# Mutating a minibinder against archaeal ribonuclease P protein component 1

The target is ribonuclease P protein component 1 from Archaea.

Target sequence: MSMNREVLVGSDAKVIGSSNPSDVGIKGTIVDETAHMLDIEDENGTIRRIIKKNVILEIDGVHVDGMTILGRSENRIKNRIKLKRR

Starting minibinder sequence: PLFMFRIRLDENILIIETESGNQFQLRIPEKYVDDMRKFVAEVKPIVEGEKLSFEEVYSIMKRLSDHLRNRYGISIPPETIIRMMGPEYEKELQ

A model of the two together, with the target as the first chain:
């Protein structure tokens, strides 16, 4: 099941898996997004840029294959399925 | 085509490395590291002992995927793992 999210910017994210070893362990707030990339700012203010298709993320407790969130948020708006945790 | 890859656990990082040098790495929560170590010990002789058909690769990744989901609550489909192992593996999914 893929997860479509209208807006990723502002969400807390953690890279739990990657085909790029340097990505694993990156965590922080998503501060920017392009069609293929995410910028994650850690608690120290360091911004790491990751390639969506190379990573598996944990976003708000949900495991997300980065391939399923390709494209910019505005292009995903019409197909959005929001999951709310209780 | 036939495939060979290595699997190991380095502290809490599961590492799958292919002959082409591609790596997939997955962080395992610390509370599950001992269990993952047992899983790796069971699988390692199977995957490093001989070359595998793609069907055998898929079966092993399904077993890993099920293990992660059922025991750790980590939902990663086997197709995702295979894609991250590199283009030579991904093309067999098509």
């Amino acid at each position: 099941m893929s997860m479509n999210r209208e807006v990723l910017v502002g969400s807390d994210a953690k890279v739990i898996g990657s085909s790029n070893p340097s990505d694993v362990g990156i965590k922080g707030t998503i501060v920017d997004e392009t069609a293929h990339m995410l910028d994650i700012e850690d608690e120290n203010g360091t911004i790491r840029r990751i390639i969506k298709k190379n990573v598996i993320l944990e976003i708000d407790g949900v495991h997300v294959d980065g391939m399923t969130i390709l494209g910019r948020s505005e292009n995903r708006i019409k197909n959005r399925i929001k999951l709310k945790r209780r | 085509p036939l495939f060979m890859f290595r699997i190991r656990l380095d502290e809490n990082i599961l590492i799958i490395e292919t002959e082409s040098g591609n790596q997939f790495q997955l962080r395992i929560p610390e509370k599950y590291v001992d269990d993952m170590r047992k899983f790796v010990a069971e699988v390692k002789p199977i995957v490093e002992g001989e070359k595998l058909s793609f069907e055998e690769v898929y079966s092993i990744m399904k077993r890993l995927s099920d293990h992660l989901r059922n025991r750790y609550g980590i939902s990663i489909p086997p197709e995702t793992i295979i894609r991250m192992m590199g283009p030579e593996y991904e093309k067999e999914l098509q």

Every structure here is computed, and every gain, loss or lack of change is a prediction rather than a measurement.

## Design 1

Problem: The starting binder receives M4R in a loop and I81L in helix 3. What happens to predicted affinity?

Solution: Predicted affinity is higher. Neither position makes lasting contact with the target before or after mutation, so the contacts do not explain the gain. Both mutations are carried forward into the running best.

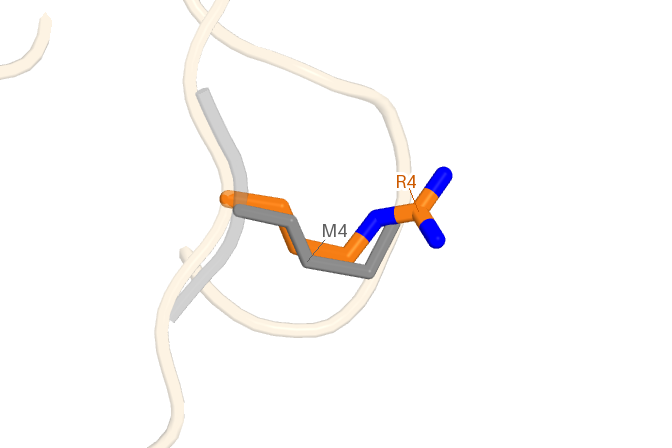
M4R, with the old side chain in gray and the new in orange; target residues, blue in these close-ups, are too distant to appear here. Throughout, dashed lines are the polar contacts of just the one model drawn; the discussion ignores those that don't recur across predictions.

## Design 2

Problem: How does the running best respond to F24L in strand 3 together with I76A in a loop?

Solution: Predicted affinity is much lower, and the binder can no longer be placed reliably on the target. In the running best, binder Phe24 rests against target Gly17, Ser18 and Ile56, and binder Ile76 also meets Ile56. Shrinking both side chains probably leaves this hydrophobic patch poorly covered, though their separate effects are unknown. Neither mutation is kept.

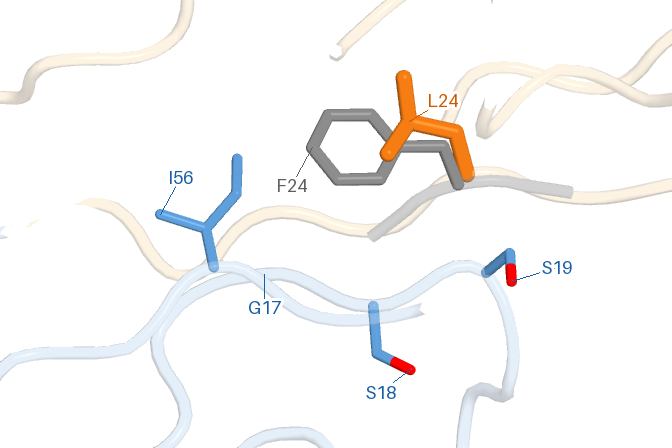
F24L beside target Gly17, Ser18, Ser19 and Ile56.

## Design 3

Problem: What follows from combining Q25T in strand 3 with the loop mutation I76Y?

Solution: The design has far lower predicted affinity and no dependable bound model. Binder Gln25 normally lies against target Pro21 and forms a backbone hydrogen bond with target Ser18. Threonine could retain that bond but has less reach, while tyrosine may be too bulky to replace binder Ile76 against target Ile56. Either could be responsible, and both are dropped.

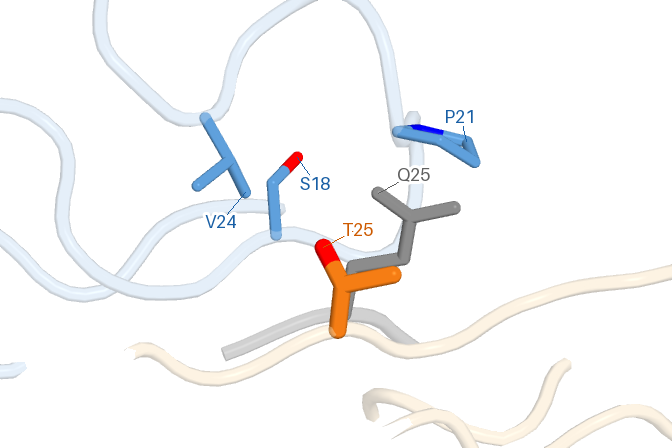
Q25T near target Ser18, Pro21 and Val24.

## Design 4

Problem: The binder takes S75N in a loop and M84L in helix 3. How does it compare with the running best?

Solution: It has higher predicted affinity. Binder Asn75 preserves the backbone hydrogen bond that serine makes to target His63. Binder Leu84 still meets target Asn54 and Ile56 but gives up methionine's contact with Val55. Leucine is less flexible and may cost less to fix in place, although no new contact explains the gain and neither mutation is tested alone. Both join the running best.

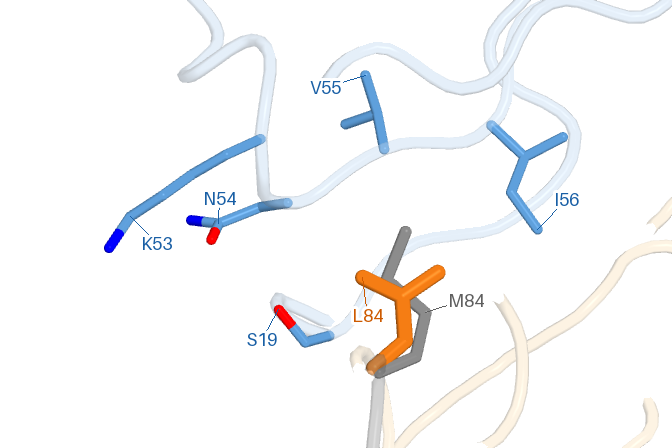
M84L among target Ser19, Lys53, Asn54, Val55 and Ile56.

## Design 5

Problem: What is the effect of I74T in a loop plus R83K in helix 3?

Solution: Predicted affinity is far lower, and the binding position becomes uncertain. In the running best, binder Arg83 forms a salt bridge with target Asp65, hydrogen bonds to the backbone of target Lys53 and leans on target Met67. Lysine keeps the charge but lacks the broad guanidinium group that can serve several partners at once. Threonine also offers less nonpolar surface than binder Ile74 presents to target His63. Both losses may matter, and the pair is discarded.

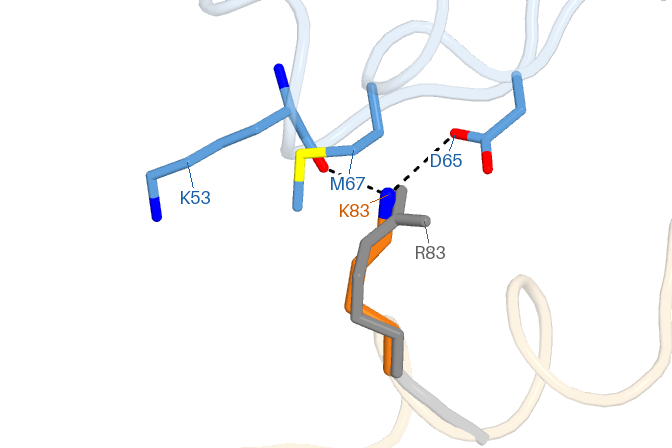
R83K with target Lys53, Asp65 and Met67.

## Design 6

Problem: Phenylalanine enters strand 3 through Q23F and a loop through I74F. Which way does predicted affinity move?

Solution: It is much lower. Binder Gln23 only grazes the target from Ser18 to Pro21, whereas Phe23 settles against Pro21. Binder Phe74 still touches target His63, but the backbone hydrogen bond from binder Asn75 to that histidine disappears. The larger ring next door may displace the loop, though Q23F could also contribute. The running best stays as it is.

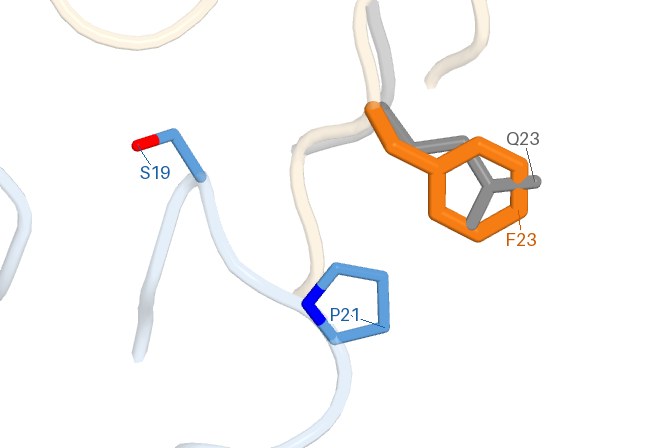
Q23F near target Ser19 and Pro21.

## Design 7

Problem: How does the binder fare with Q25M in strand 3 and G73N in a loop?

Solution: Predicted affinity is essentially unchanged. Binder Met25, similar in length to glutamine, keeps both the backbone hydrogen bond with target Ser18 and the contact with Pro21. Binder position 73 only brushes target His63 as either glycine or asparagine. The preserved contacts fit the neutral result, and neither mutation is adopted.

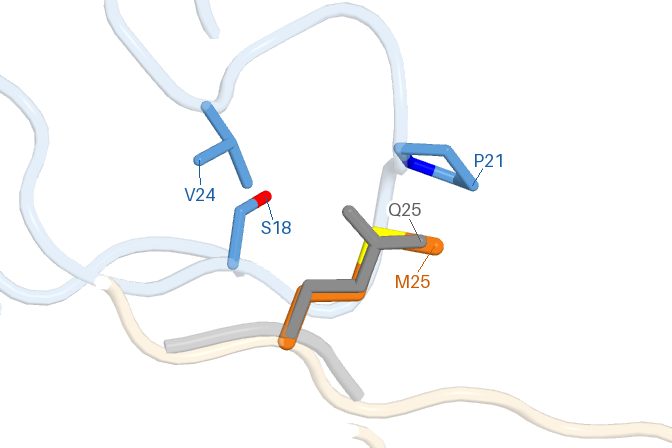
Q25M beside target Ser18, Pro21 and Val24.

## Design 8

Problem: What do L26D in strand 3 and R83N in helix 3 do together?

Solution: They give much lower predicted affinity, with no trustworthy model of the complex. Binder Leu26 ordinarily sits against target Ile16, a hydrophobic neighbor that ill suits a charged aspartate. Asparagine is shorter than binder Arg83 and has no charge for a salt bridge with target Asp65. Either change could plausibly disrupt binding, and neither is retained.

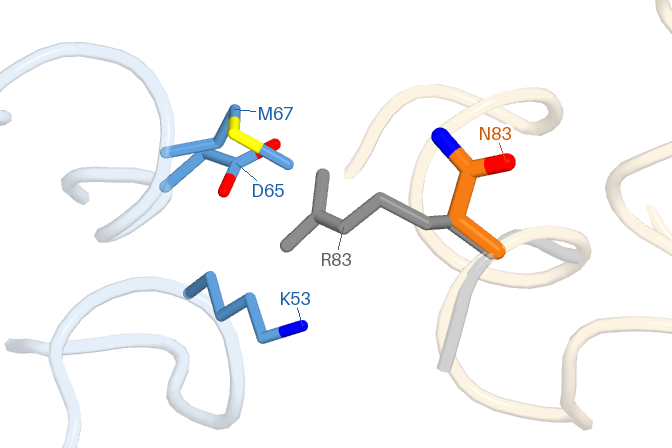
R83N laid onto the earlier design's pose, with target Lys53, Asp65 and Met67.

## Design 9

Problem: The same binder positions receive L26Y and R83V. What is the result?

Solution: Predicted affinity is again far lower, and the binder finds no well-defined placement. Tyrosine puts a larger ring where binder Leu26 meets target Ile16. Valine's side chain can replace neither the salt bridge from binder Arg83 to target Asp65 nor its hydrogen bond to target Lys53. The effects cannot be separated here, and both mutations are set aside.

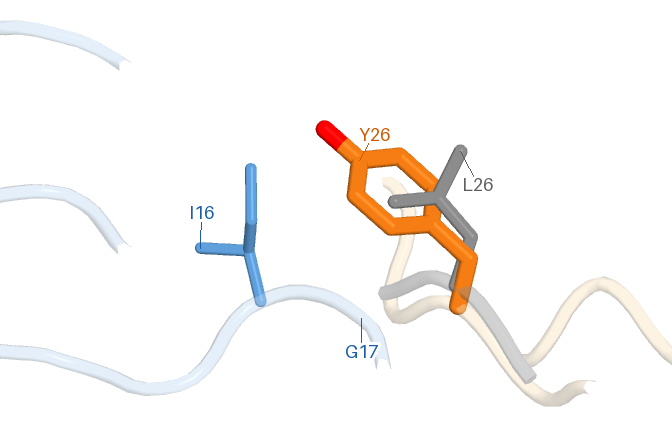
L26Y laid onto the earlier design's pose, with target Ile16 and Gly17.

## Design 10

Problem: How does the pairing of L26M and R83D compare with the running best?

Solution: Its predicted affinity is much lower, and the modelled complex is unreliable. Methionine is a fairly conservative substitute for binder Leu26 beside target Ile16. Aspartate at binder position 83, however, would face target Asp65, turning attraction into repulsion. That makes the charge reversal the likelier cause, though it is not isolated. The running best is unchanged.

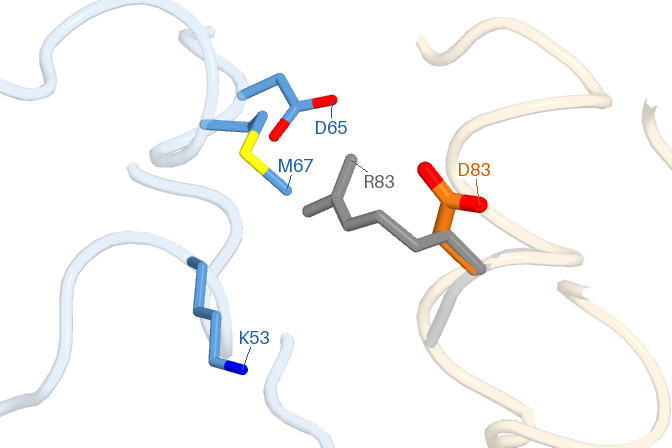
R83D laid onto the earlier design's pose, with target Lys53, Asp65 and Met67.

## Design 11

Problem: What happens when L26Y in strand 3 is paired with N75Q in a loop?

Solution: The result is far lower predicted affinity. Binder Tyr26 keeps the contact with target Ile16, reaches Gly17 and Ile56, and hydrogen bonds to His63. Meanwhile, binder Phe24 loses target Ile56, and binder Gln75 lacks asparagine's backbone hydrogen bond to His63. Tyrosine may gain its contacts by crowding out its neighbors, but N75Q could share the blame. Neither mutation is kept.

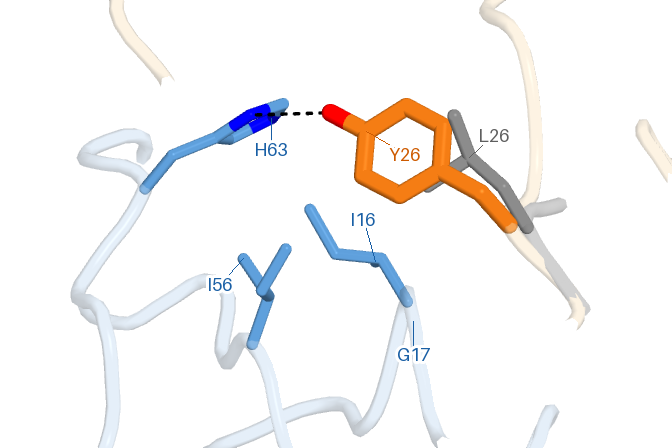
L26Y among target Ile16, Gly17, Ile56 and His63.

## Design 12

Problem: What does the loop mutation N75L do on its own?

Solution: Predicted affinity is lower. Binder Leu75 only skims target His63, and the backbone hydrogen bond is gone. Serine and asparagine can both support this bond, whereas the glutamine and leucine designs lack it. A short polar side chain may therefore help the loop hold its backbone toward the histidine. Asn75 stays in the running best.

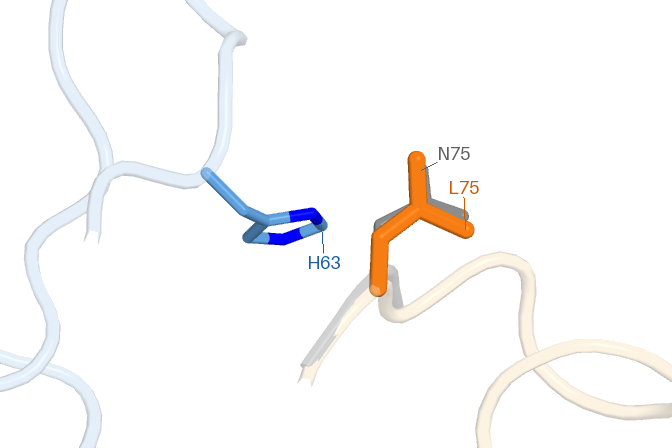
N75L beside target His63.

## Design 13

Problem: Helix 3 of the binder receives L84Y. How does predicted affinity respond?

Solution: It is much lower, and the binder's position on the target is no longer clear. Binder Leu84 nestles against target Asn54 and Ile56, as methionine does in the starting design. The site thus accepts aliphatic side chains of moderate size, but tyrosine's rigid ring and hydroxyl probably do not fit. Leu84 is retained.

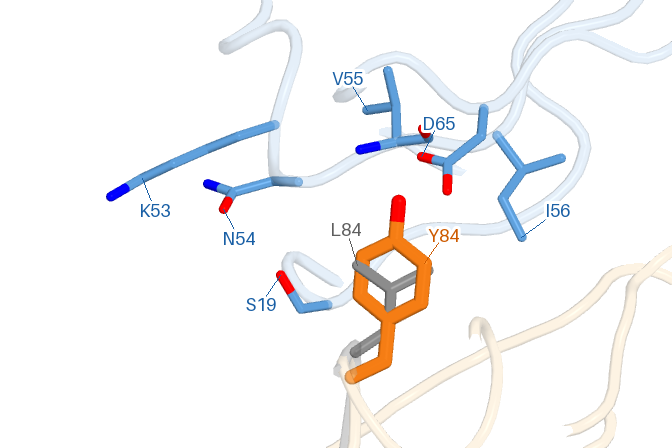
L84Y among target Ser19, Lys53, Asn54, Val55, Ile56 and Asp65.

## Design 14

Problem: What is the effect of Q23P in strand 3?

Solution: Predicted affinity comes out far lower. Binder Gln23 and Pro23 both make only glancing contact with the target around Ser18 to Pro21, so the contacts say little about why. Proline lacks a backbone NH and restricts the chain's shape, which may distort the strand that carries binder Phe24 and Gln25. The mutation is dropped.

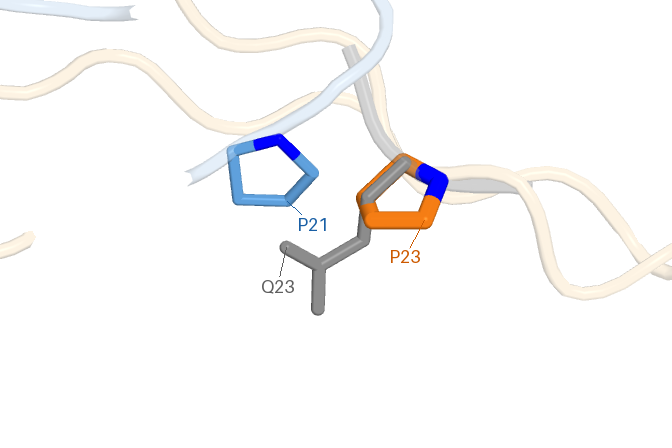
Q23P near target Pro21.

## Design 15

Problem: How does the running best respond to Q25F in strand 3?

Solution: Its predicted affinity is higher. Binder Phe25 keeps the backbone hydrogen bond with target Ser18 and the contact with Pro21, and extends over Ser19 and Asn20. Neighboring binder Phe24 gives up its contact with Ser18. Aromatic rings stack well against proline, and this one probably covers the target loop more fully than glutamine or methionine can. Q25F is carried forward.

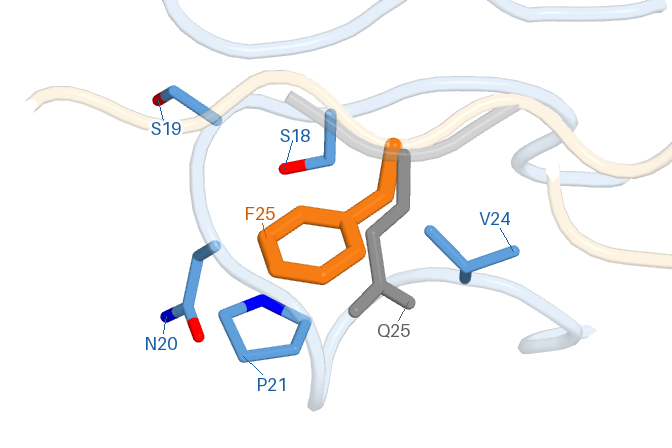
Q25F with target Ser18, Ser19, Asn20, Pro21 and Val24.

## Design 16

Problem: What follows from R63K in the binder's helix 2?

Solution: Predicted affinity stays about the same. Neither arginine nor lysine at this binder position engages the target consistently, and the positive charge is preserved, so a neutral result is reasonable. The running best keeps Arg63.

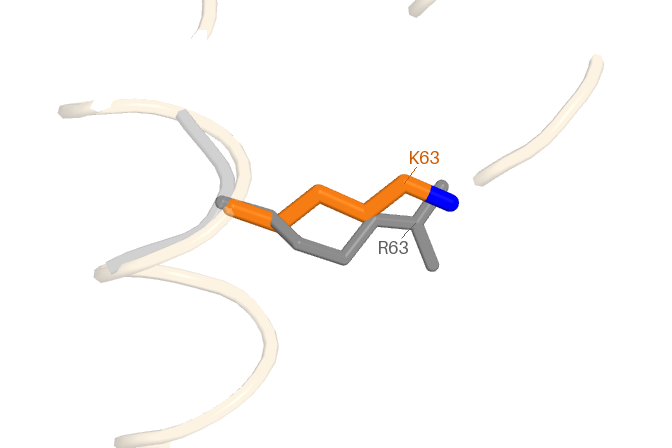
R63K, with no target residue near enough to be drawn.

## Design 17

Problem: How does the binder fare with T80M in helix 3?

Solution: It shows much lower predicted affinity. Binder Thr80 touches target Ile56 and Asp65 and hydrogen bonds to the aspartate. Methionine touches the same residues but loses the hydrogen bond. Threonine probably suits this mixed surface because it offers a methyl group to the isoleucine and a hydroxyl to the carboxylate. Thr80 remains.

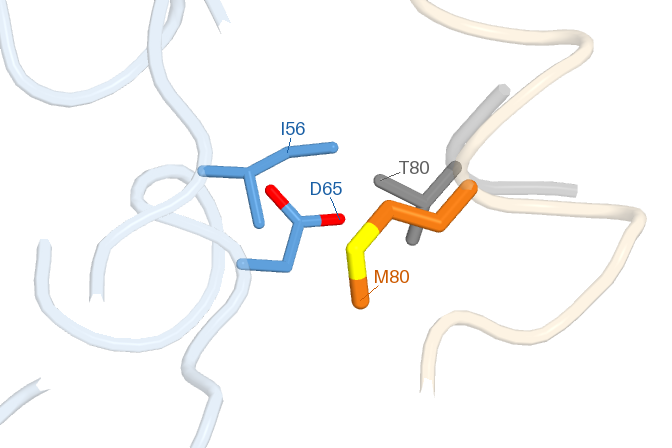
T80M beside target Ile56 and Asp65.

## Design 18

Problem: F24Y adds a hydroxyl to a ring in strand 3. What happens to predicted affinity?

Solution: It is lower. Binder Phe24 lies against target Gly17 and Ile56, whereas Tyr24 loses both and makes only light contact with Ser18 and Ser19. The snug, largely nonpolar site probably has no room or partner for the hydroxyl, so the ring shifts away. Phe24 is kept.

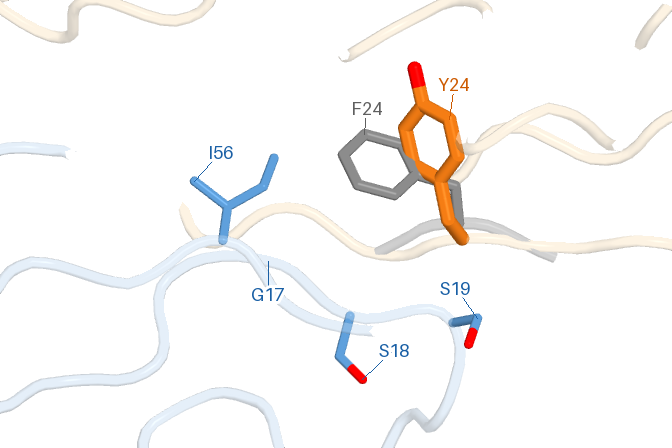
F24Y among target Gly17, Ser18, Ser19 and Ile56.

## Design 19

Problem: What does the charge reversal R27E in strand 3 do?

Solution: It yields higher predicted affinity. Binder Glu27 retains arginine's backbone hydrogen bond and close contact with target Ile16. It loses the contact with target Val24 but forms a salt bridge with target Lys14. Placing a negative charge near that lysine, in place of a positive one, probably accounts for the gain. R27E joins the running best.

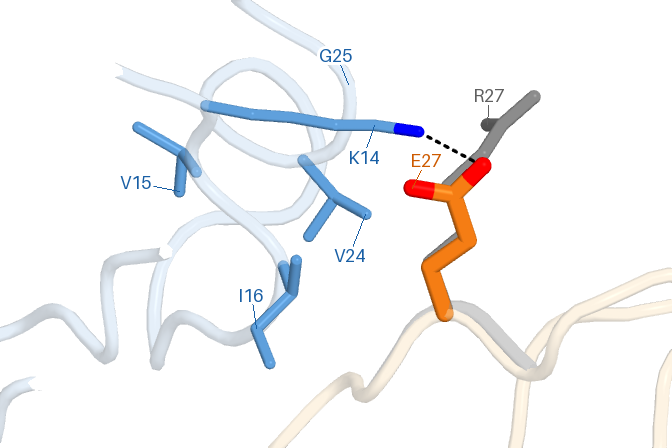
R27E with target Lys14, Val15, Ile16, Val24 and Gly25.

## What the predictions favor

Design 19 is the best overall, carrying M4R, Q25F, R27E, S75N, I81L and M84L. Its predicted affinity is much higher than that of the starting binder, and its interface is modelled with confidence.

Final sequence: PLFRFRIRLDENILIIETESGNQFFLEIPEKYVDDMRKFVAEVKPIVEGEKLSFEEVYSIMKRLSDHLRNRYGINIPPETLIRLMGPEYEKELQ

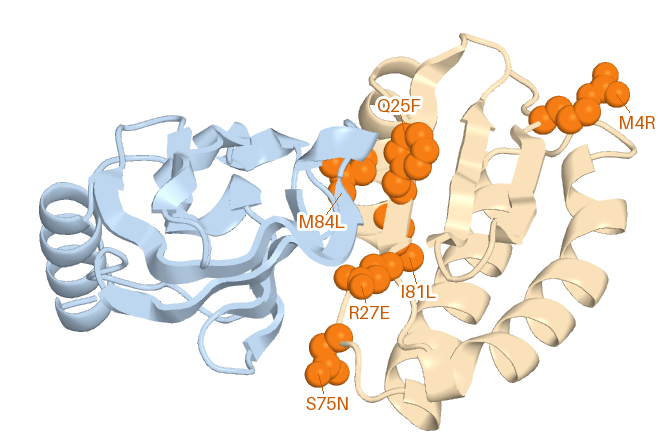
The final complex, with the target in pale blue, the binder in pale orange and side chains that differ from the start as orange spheres.

The predictions favor a binder strand that pairs through its backbone with target Ile16 and Ser18. Along it, binder position 24 prefers phenylalanine against target Gly17 and Ile56, position 25 an aromatic ring over target Ser19 and Pro21, and position 27 a negative charge facing target Lys14. Leucine at binder position 26 suits target Ile16, although its replacements are tested only alongside other mutations.

In the binder loop, the favored arrangement has Ile74 against target His63, a short polar residue at 75 supporting the backbone bond to that histidine, and Ile76 against target Ile56. Helix 3 does best with Thr80 and Arg83 both engaging target Asp65, and a moderately sized aliphatic residue at 84 beside target Asn54 and Ile56. The evidence for binder Ile74, Ile76 and Arg83 also comes only from paired mutations, though every design that replaces one has far lower predicted affinity.

The predictions argue against proline at binder position 23, tyrosine at 24 or 84, leucine at 75 and methionine at 80. More broadly, they disfavor added bulk that comes at the cost of hydrogen bonds to target His63 or Asp65, or of the close fit around target Ile56.